The target is a VapC family toxin from a type II toxin-antitoxin system of Verrucomicrobiaceae.

Target sequence: MILLDTDHISALQADGGAARDHLLRKMDASEDQDFAVTVISLEEQMRGWLAEIHGELDFTRQVGGYERLAGLTSFYSHWAVVGYTTKAASQTIQLKKAKVRIGTMDLKIASIAKSLNVLLLTANEKDFGQVPGLRRENWLR

Starting nanobody, numbered sequentially along the chain: QVQLVESGGGLVQAEGSLRLSCLVSGDTSHILFMGWYRQAPGKQREFVARIFGTGTTRYADSVRGRFTISKDNSKKTLYLQMGSLQPEDTAVYYCRLTIGRSYWGQGTQVTVSS

The predicted pose of the binder on its target:
């Protein structure tokens, strides 16, 4: 199993570009074809669209934000969505005790990946590089 | 839900040609890959050809130069043009579509006689 961080999911959702093309080539060439996403990435994207909708004062201009939010249900219905389990929560506690200081959403994503002992695809080396024992690669370049 | 229906299989003589079709219905937003696989009796299912959402194609070595994968987005149809067919191409051919999980068709039989 290979887990995608939110930046890789966003690259797949884009209409094109060099990052999307590179990611698709790497996915096609991979021996492991079991790709999955976390519920945390769904939460991040939902929070992003909710913030955009609620920041828009013109009710008519909210239409696009709600279309994007509804589109998340279609996209994620086609993926294996990995949950935040008790085992992942224990990893989160251990990383907190080890003073790993990254954002809470990233910490939960790392904890899921560590609890499953799987590769995480991310372009955020700054934050995930601080997580001991986390297997990670960047397939956007 | 996504549904895939293959057609165009049949019996053909060696060196002959066939065109397989795969009609796609349902939610097809954000397709990553579409492709063809085949399974001969007593063998594992094997990769034949793949087309990316970008239009880039890949082929198994055993079919390169003889088979062509293509798609028609307006007809929601994936094609496999098979030329210079040999008896070893005899198999059930499956259409595959990947968004995140994969969806498979029921398969269409191709039989190549000598």
């Amino acid at each position: 199993m290979i887990l995608l961080d939110t930046d890789h999911i966003s690259a797949l959702q884009a209409d094109g570009g060099a990052a999307r093309d590179h990611l698709l080539r790497k996915m096609d060439a991979s021996e492991d074809q079991d790709f999955a996403v976390t519920v945390i990435s769904l939460e991040e994207q939902m929070r992003g669209w909710l913030a955009e909708i609620h920041g828009e004062l013109d009710f008519t201009r909210q239409v696009g934000g709600y279309e994007r939010l509804a589109g998340l249900t279609s996209f994620y219905s086609h993926w294996a969505v990995v949950g935040y389990t008790t085992k992942a929560a224990s990893q989160t506690i251990q990383l907190k005790k080890a003073k790993v200081r990254i954002g809470t959403m990233d910490l939960k994503i790392a904890s899921i990946a560590k609890s499953l002992n799987v590769l995480l695809l991310t372009a955020n080396e700054k934050d995930f590089g601080q997580v001991p024992g986390l297997r990670r690669e960047n397939w956007l370049r | 839900q996504v549904q895939l229906v293959e057609s165009g299989g049949g019996l053909v003589q060696a060196e002959g040609s066939l065109r397989l079709s795969c009609l796609v219905s349902g939610d097809t937003s954000h397709i990553l890959f579409m492709g063809w696989y085949r399974q001969a009796p007593g063998k594992q299912r094997e990769f034949v050809a793949r087309i990316f959402g970008t239009g880039t194609t890949r082929y198994a070595d055993s079919v390169r130069g003889r088979f062509t994968i293509s798609k028609d987005n307006s007809k929601k149809t994936l094609y496999l043009q098979m030329g210079s067919l040999q008896p070893e191409d005899t198999a059930v051919y499956y259409c595959r579509l990947t968004i995140g999980r994969s969806y498979w068709g029921q398969g269409t039989q191709v039989t190549v006689s000598s």

All structures and outcomes here are computed predictions, with no experiment to confirm them.

## Candidate 1: Gly100Met

Gly100, in the binder's CDR3, shares a backbone-to-backbone hydrogen bond with target His78. When it comes to Gly100Met, predicted binding gets worse. The variant cannot be placed reliably, so a lack of room for methionine is only a guess. The starting design remains the reference.

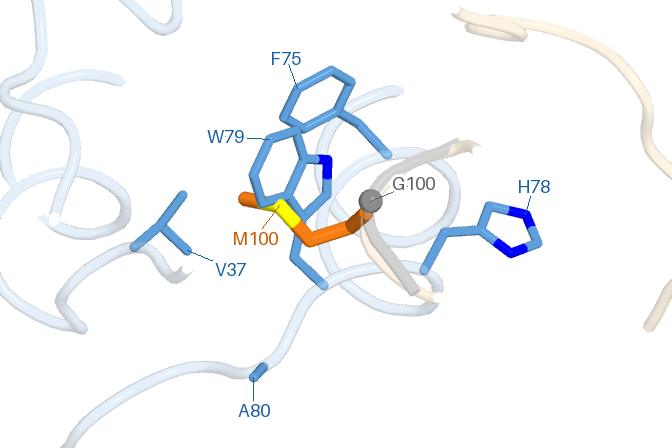
Gly100Met laid onto the reference pose, with the old residue gray, the new one orange, and target Val37, Phe75, His78, Trp79 and Ala80 blue. Dashes in these pictures mark polar contacts in a single prediction; the text follows the consensus of the predictions, so the two can differ.

## Candidate 2: Gly100Leu

Leucine replaces the same glycine, the backbone partner of target His78. My read on Gly100Leu is a probable loss in predicted affinity. Again no trustworthy pose emerges, suggesting that bulk fits poorly here whether branched or unbranched.

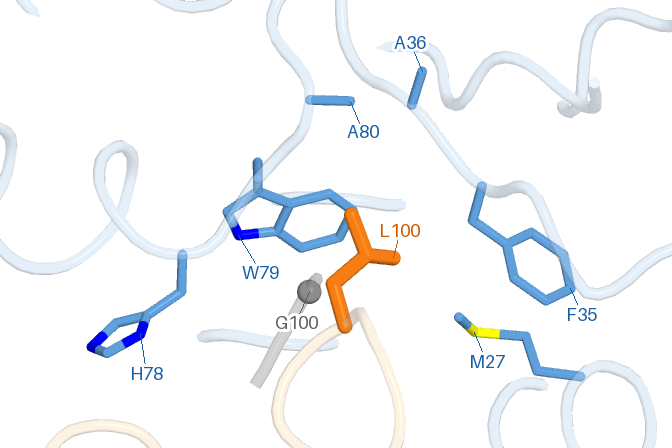
Gly100Leu with target Met27, Phe35, Ala36, His78, Trp79 and Ala80.

## Candidate 3: Ile31Gly

Ile31 in CDR1 only grazes target Arg20. If Ile31Gly is made, the nanobody is expected to bind about equally well. Glycine still grazes Arg20, while binder Asp27 loses a hydrogen bond to target His78. The isoleucine side chain seems to add little, and the reference stands.

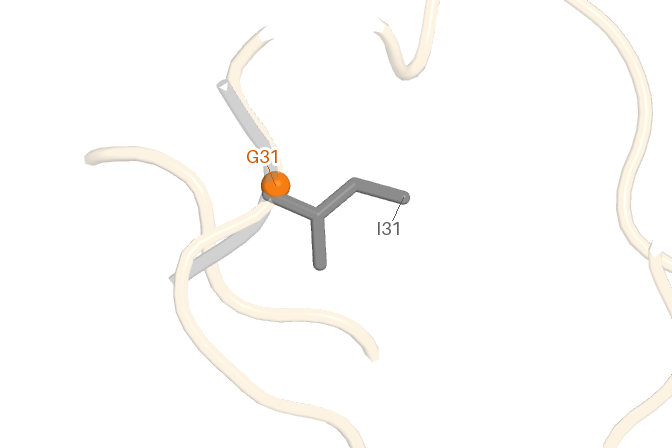
Ile31Gly, with no target residue near enough to draw.

## Candidate 4: Arg101Leu

Arg101 in CDR3 rests against target His78, and their backbones share a hydrogen bond. For binding to the target, Arg101Leu is computed to be favorable. Leucine keeps both contacts and also reaches Trp79 and Ala80 in the adjoining target loop, which probably suit a nonpolar side chain better than a charged one. This becomes the reference.

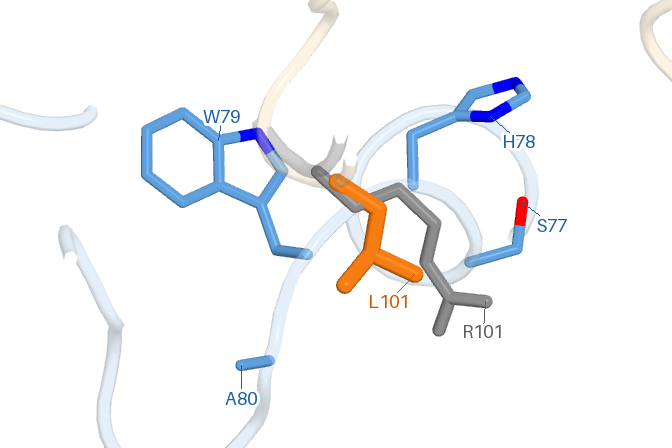
Arg101Leu with target Ser77, His78, Trp79 and Ala80.

## Candidate 5: Thr56Glu + Ile99Leu

Thr56 in CDR2 has no consistent target partner, while Ile99 in CDR3 leans on target His78. On this prediction, Thr56Glu + Ile99Leu would make binding much stronger.

Glu56 lies against target Arg25 and forms a salt bridge with it. Leu99 stays on His78, and its backbone hydrogen-bonds to target Trp79. Binder His30 gains a hydrogen bond to the target's Gln13 backbone, and binder Phe52 reaches Arg25. Binder Asp27 gives up its packing and side-chain hydrogen bond with His78. Charge pairing and a better-seated CDR3 are both plausible causes, but their shares cannot be separated. Both mutations enter the reference.

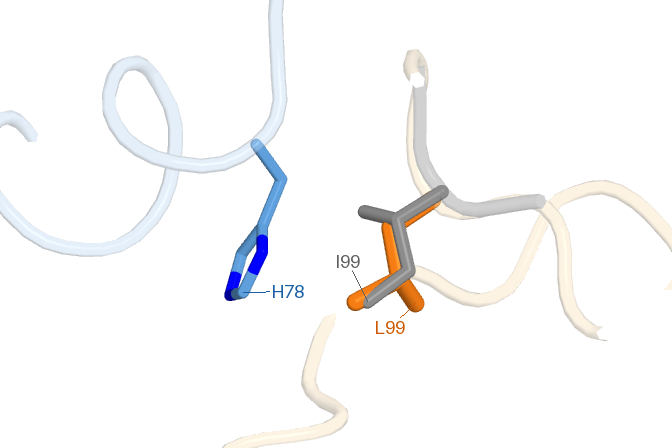
Ile99Leu with target His78.

## Candidate 6: Phe52Leu

Phe52 in CDR2 covers Leu24, Arg25 and Asp28 on a target helix. The thing to know about Phe52Leu is that it strengthens the modelled interaction. Leucine retains Arg25 and Asp28, while binder Thr54 takes up Leu24. Binder Arg50 stops packing against Asp28, and binder Arg58 no longer sits near the like-charged Arg25. The smaller hydrophobe may let CDR2 settle with less repulsion. The mutation is carried forward.

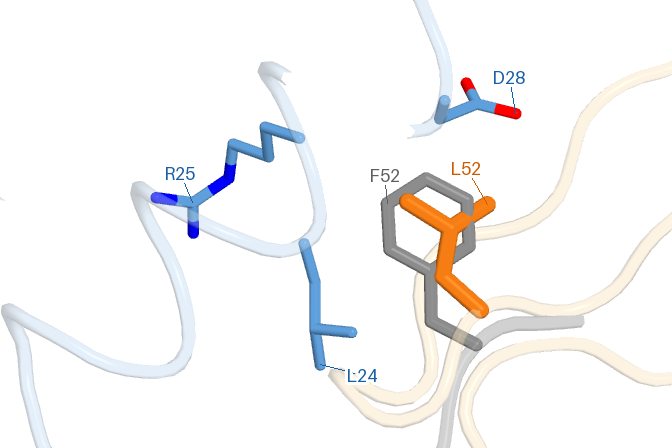
Phe52Leu with target Leu24, Arg25 and Asp28.

## Candidate 7: Asp27Lys

Asp27 in CDR1 hydrogen-bonds to target Ser74 and, through its backbone, to target His78. With Asp27Lys, predicted binding stays about where it was. Lysine loses both bonds and only brushes His78, so they may be worth little. The reference keeps aspartate.

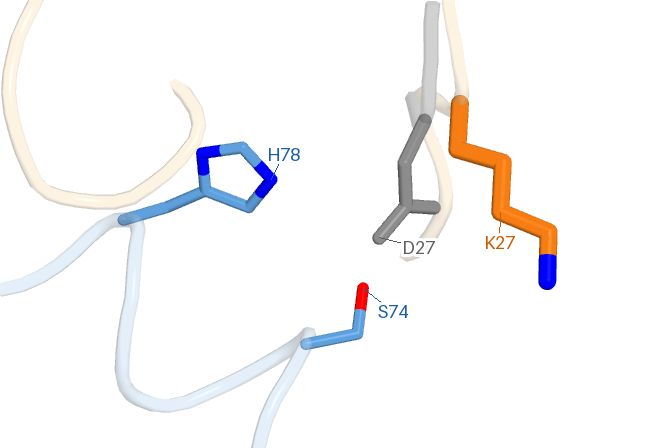
Asp27Lys with target Ser74 and His78.

## Candidate 8: Asp27Ser

A small, neutral serine replaces the aspartate bonded to target Ser74 and His78. I read Asp27Ser as probably making no real difference to predicted affinity. Serine makes only glancing contact with either residue, which suggests that charge matters little here. It is not adopted.

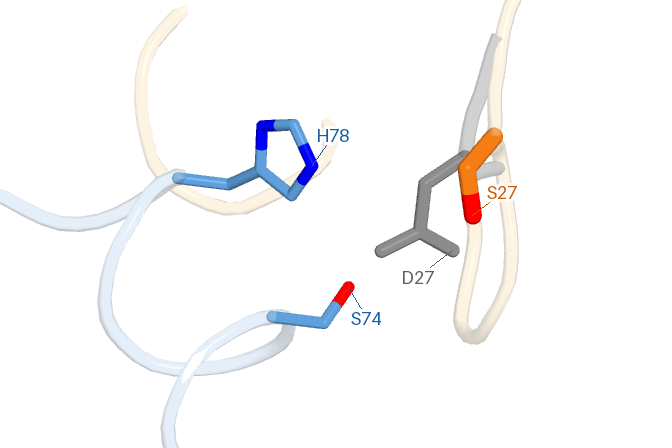
Asp27Ser with target Ser74 and His78.

## Candidate 9: Leu32Ile + Gly53Ala

Leu32 in CDR1 nestles against target Leu12, Leu24 and Trp79, and the backbone of Gly53 in CDR2 hydrogen-bonds to target Arg20. If Leu32Ile + Gly53Ala is made, the nanobody is expected to bind worse.

Ile32 trades Leu12 for target Met27, and Ala53 loses the hydrogen bond, merely skimming Arg20 and Leu24. Binder Phe33 and Thr54 leave Leu24 as binder Leu52 moves onto it. Binder Arg50 gains a hydrogen bond to the target's Asp28 backbone, while binder Asp27 loses its bond to target His78. Either the shifted branch or the added methyl could disturb the fit, and neither is kept.

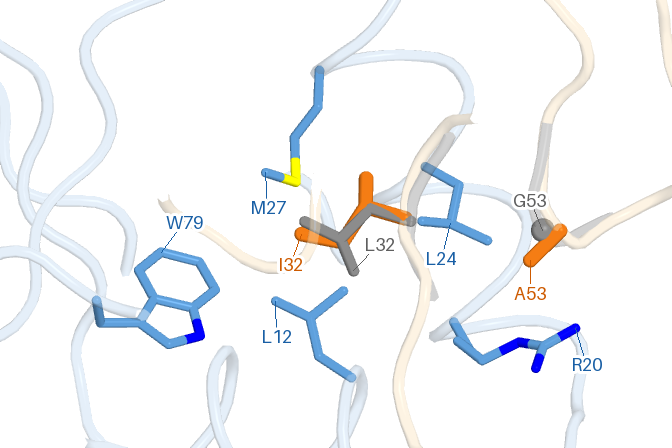
Leu32Ile + Gly53Ala with target Leu12, Arg20, Leu24, Met27 and Trp79.

## Candidate 10: Leu101Thr

In the reference, Leu101 sits against target His78 and Trp79 and bonds backbone to backbone with His78. The computed effect of Leu101Thr on binding is unfavorable. Threonine keeps that bond and the Trp79 contact and adds a hydrogen bond to the His78 backbone, but loses the packing against His78. Nonpolar coverage appears to be worth more here, so leucine stays.

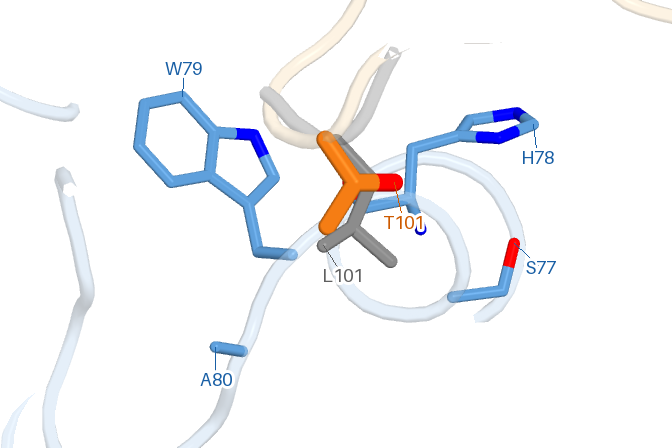
Leu101Thr with target Ser77, His78, Trp79 and Ala80.

## Candidate 11: Asp27Thr

Branched threonine replaces binder Asp27, the hydrogen-bond partner of target Ser74 and His78. On this prediction, Asp27Thr would make binding no different to speak of. Only faint contact with both remains, again pointing to a tolerant position. The reference is unchanged.

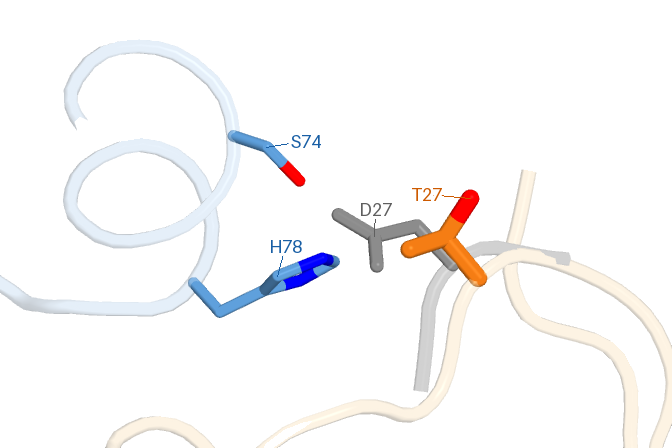
Asp27Thr with target Ser74 and His78.

## Candidate 12: Ile31Thr

Binder Ile31, in marginal contact with target Arg20, becomes a polar threonine. The point about Ile31Thr is that it leaves the modelled interaction essentially alone. The contact stays marginal, and binder Asp27 loses its backbone bond to target His78. Position 31 probably lies too far from the target to matter, and isoleucine remains.

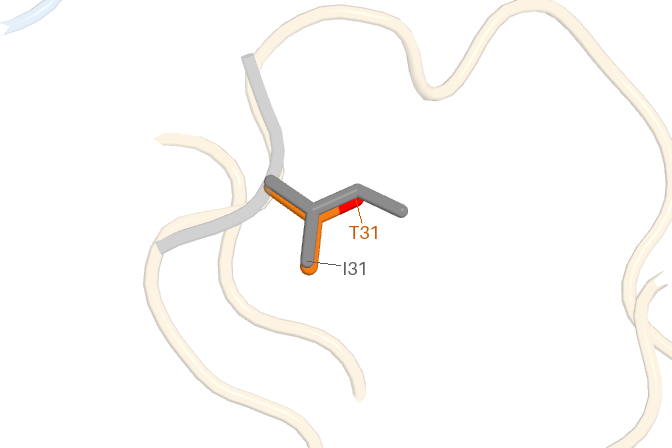
Ile31Thr, with no target residue close enough to show.

## Candidate 13: Tyr103Glu

Tyr103 in CDR3 hydrogen-bonds to target His78. When it comes to Tyr103Glu, predicted binding gets worse. Glutamate finds no lasting target contact, perhaps because it lacks the reach of tyrosine's ring and hydroxyl. Tyrosine is retained.

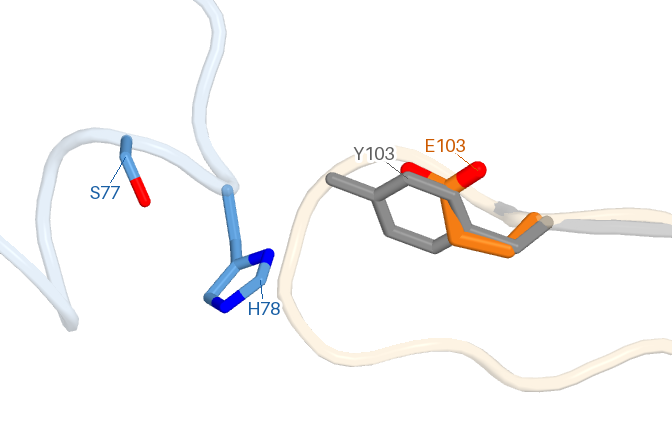
Tyr103Glu with target Ser77 and His78.

## Candidate 14: Arg50Leu

Arg50 in CDR2 forms a salt bridge with target Asp28. My read on Arg50Leu is probably no real change in predicted affinity. Leucine hardly reaches Asp28, and the bridge is gone. Binder Arg58 also pairs with Asp28 in the reference and may make Arg50 redundant. The arginine stays.

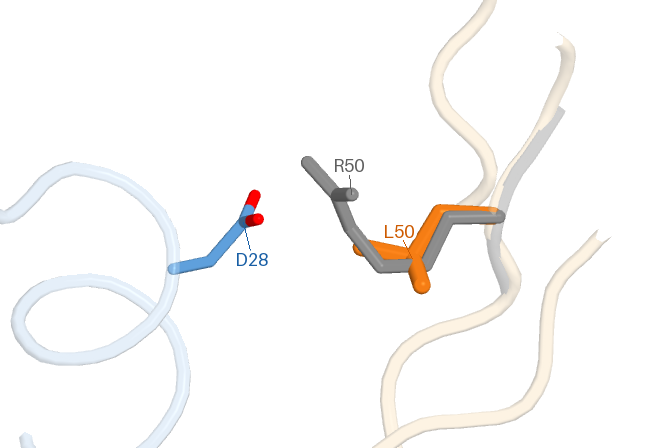
Arg50Leu with target Asp28.

## Candidate 15: Gly100Met

Methionine is tried on the current reference, where Gly100 lightly touches target His78 and Trp79. If Gly100Met is made here, the nanobody is expected to bind far worse. There is no dependable pose from which to read contacts. As with the earlier methionine and leucine, CDR3 may need glycine's small size or backbone freedom, and glycine remains.

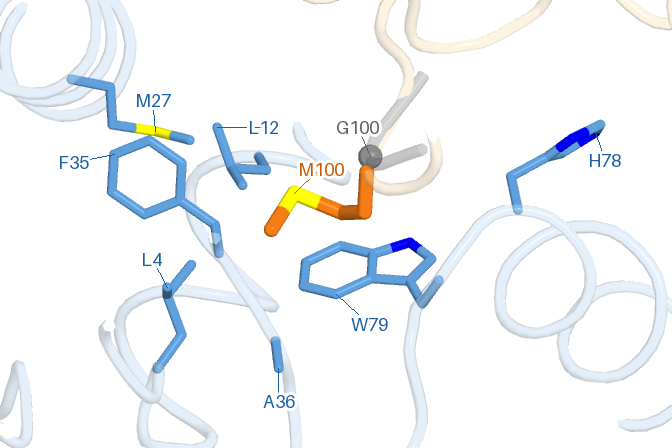
Gly100Met with target Leu4, Leu12, Met27, Phe35, Ala36, His78 and Trp79.

## Candidate 16: Leu52Asn

Binder Leu52 lies against target Arg25 and Asp28. For binding, Leu52Asn is computed to be strongly unfavorable. Asparagine only skims these residues and target Leu24. Binder Phe33 loses Leu24, although binder Arg50 gains a hydrogen bond to the Asp28 backbone. Since asparagine is close to leucine in size, its polarity is the likely problem. Leucine is kept.

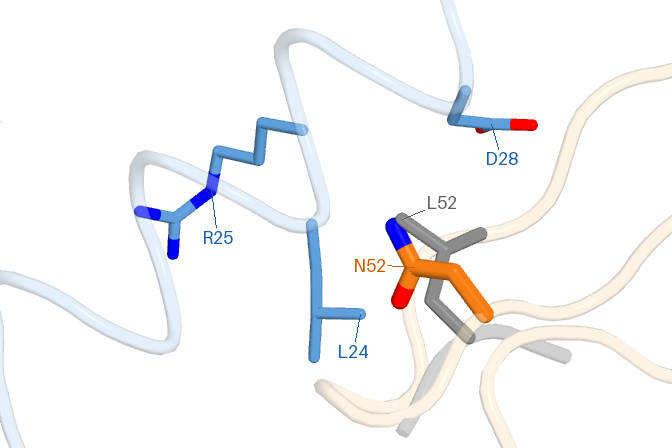
Leu52Asn with target Leu24, Arg25 and Asp28.

## Candidate 17: Phe33Val

Phe33 in CDR1 spans target Leu24, Met27 and Asp28. On this prediction, Phe33Val would leave binding about the same. Yet valine holds no persistent target contact, so the contacts do not explain the result. The reference keeps phenylalanine.

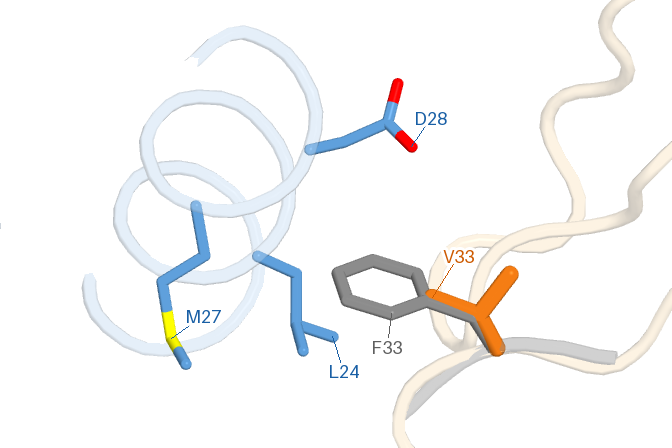
Phe33Val with target Leu24, Met27 and Asp28.

## Candidate 18: Tyr103Asp

Aspartate replaces binder Tyr103, which hydrogen-bonds to target His78. The thing to know about Tyr103Asp is that it greatly weakens the modelled interaction. The pose is too uncertain to interpret. As with glutamate, short reach, negative charge or loss of the ring could be responsible. The mutation is dropped.

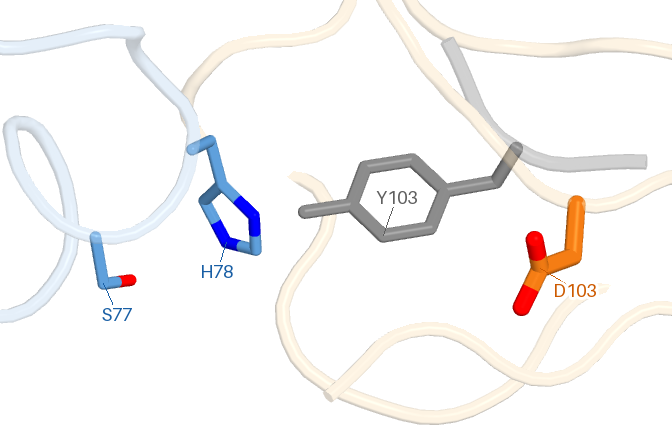
Tyr103Asp laid onto the reference pose, with target Ser77 and His78.

## The resulting design

The best design is candidate 6, carrying Phe52Leu + Thr56Glu + Ile99Leu + Arg101Leu. It is predicted to bind far better than the starting nanobody, with a confidently modelled interface.

Final sequence: QVQLVESGGGLVQAEGSLRLSCLVSGDTSHILFMGWYRQAPGKQREFVARILGTGETRYADSVRGRFTISKDNSKKTLYLQMGSLQPEDTAVYYCRLTLGLSYWGQGTQVTVSS

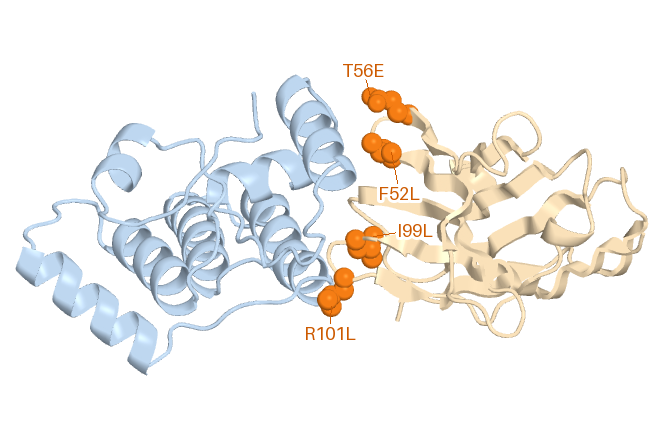
The whole final complex, with the target pale blue, the binder pale orange and the side chains that differ from the start as orange spheres.

## What the predictions favor

Around target His78 and Trp79, the predictions favor leucine over arginine or threonine at binder position 101, glycine over bulky residues at 100, and tyrosine over acids at 103.

Along the target helix bearing Leu24, Arg25 and Asp28, they favor a medium-sized hydrophobe at binder position 52, where leucine beats both phenylalanine and polar asparagine. Binder Glu56, opposite Arg25, and Leu99, against His78, are supported only as a pair. Likewise, binder Leu32 and Gly53 are best retained, though they are only tested together.

Binder positions 27, 31, 33 and 50 tolerate the substitutions tried, with no predicted gain. The changes to avoid are bulk at 100, an acid at 103, and small polar side chains at 52 or 101.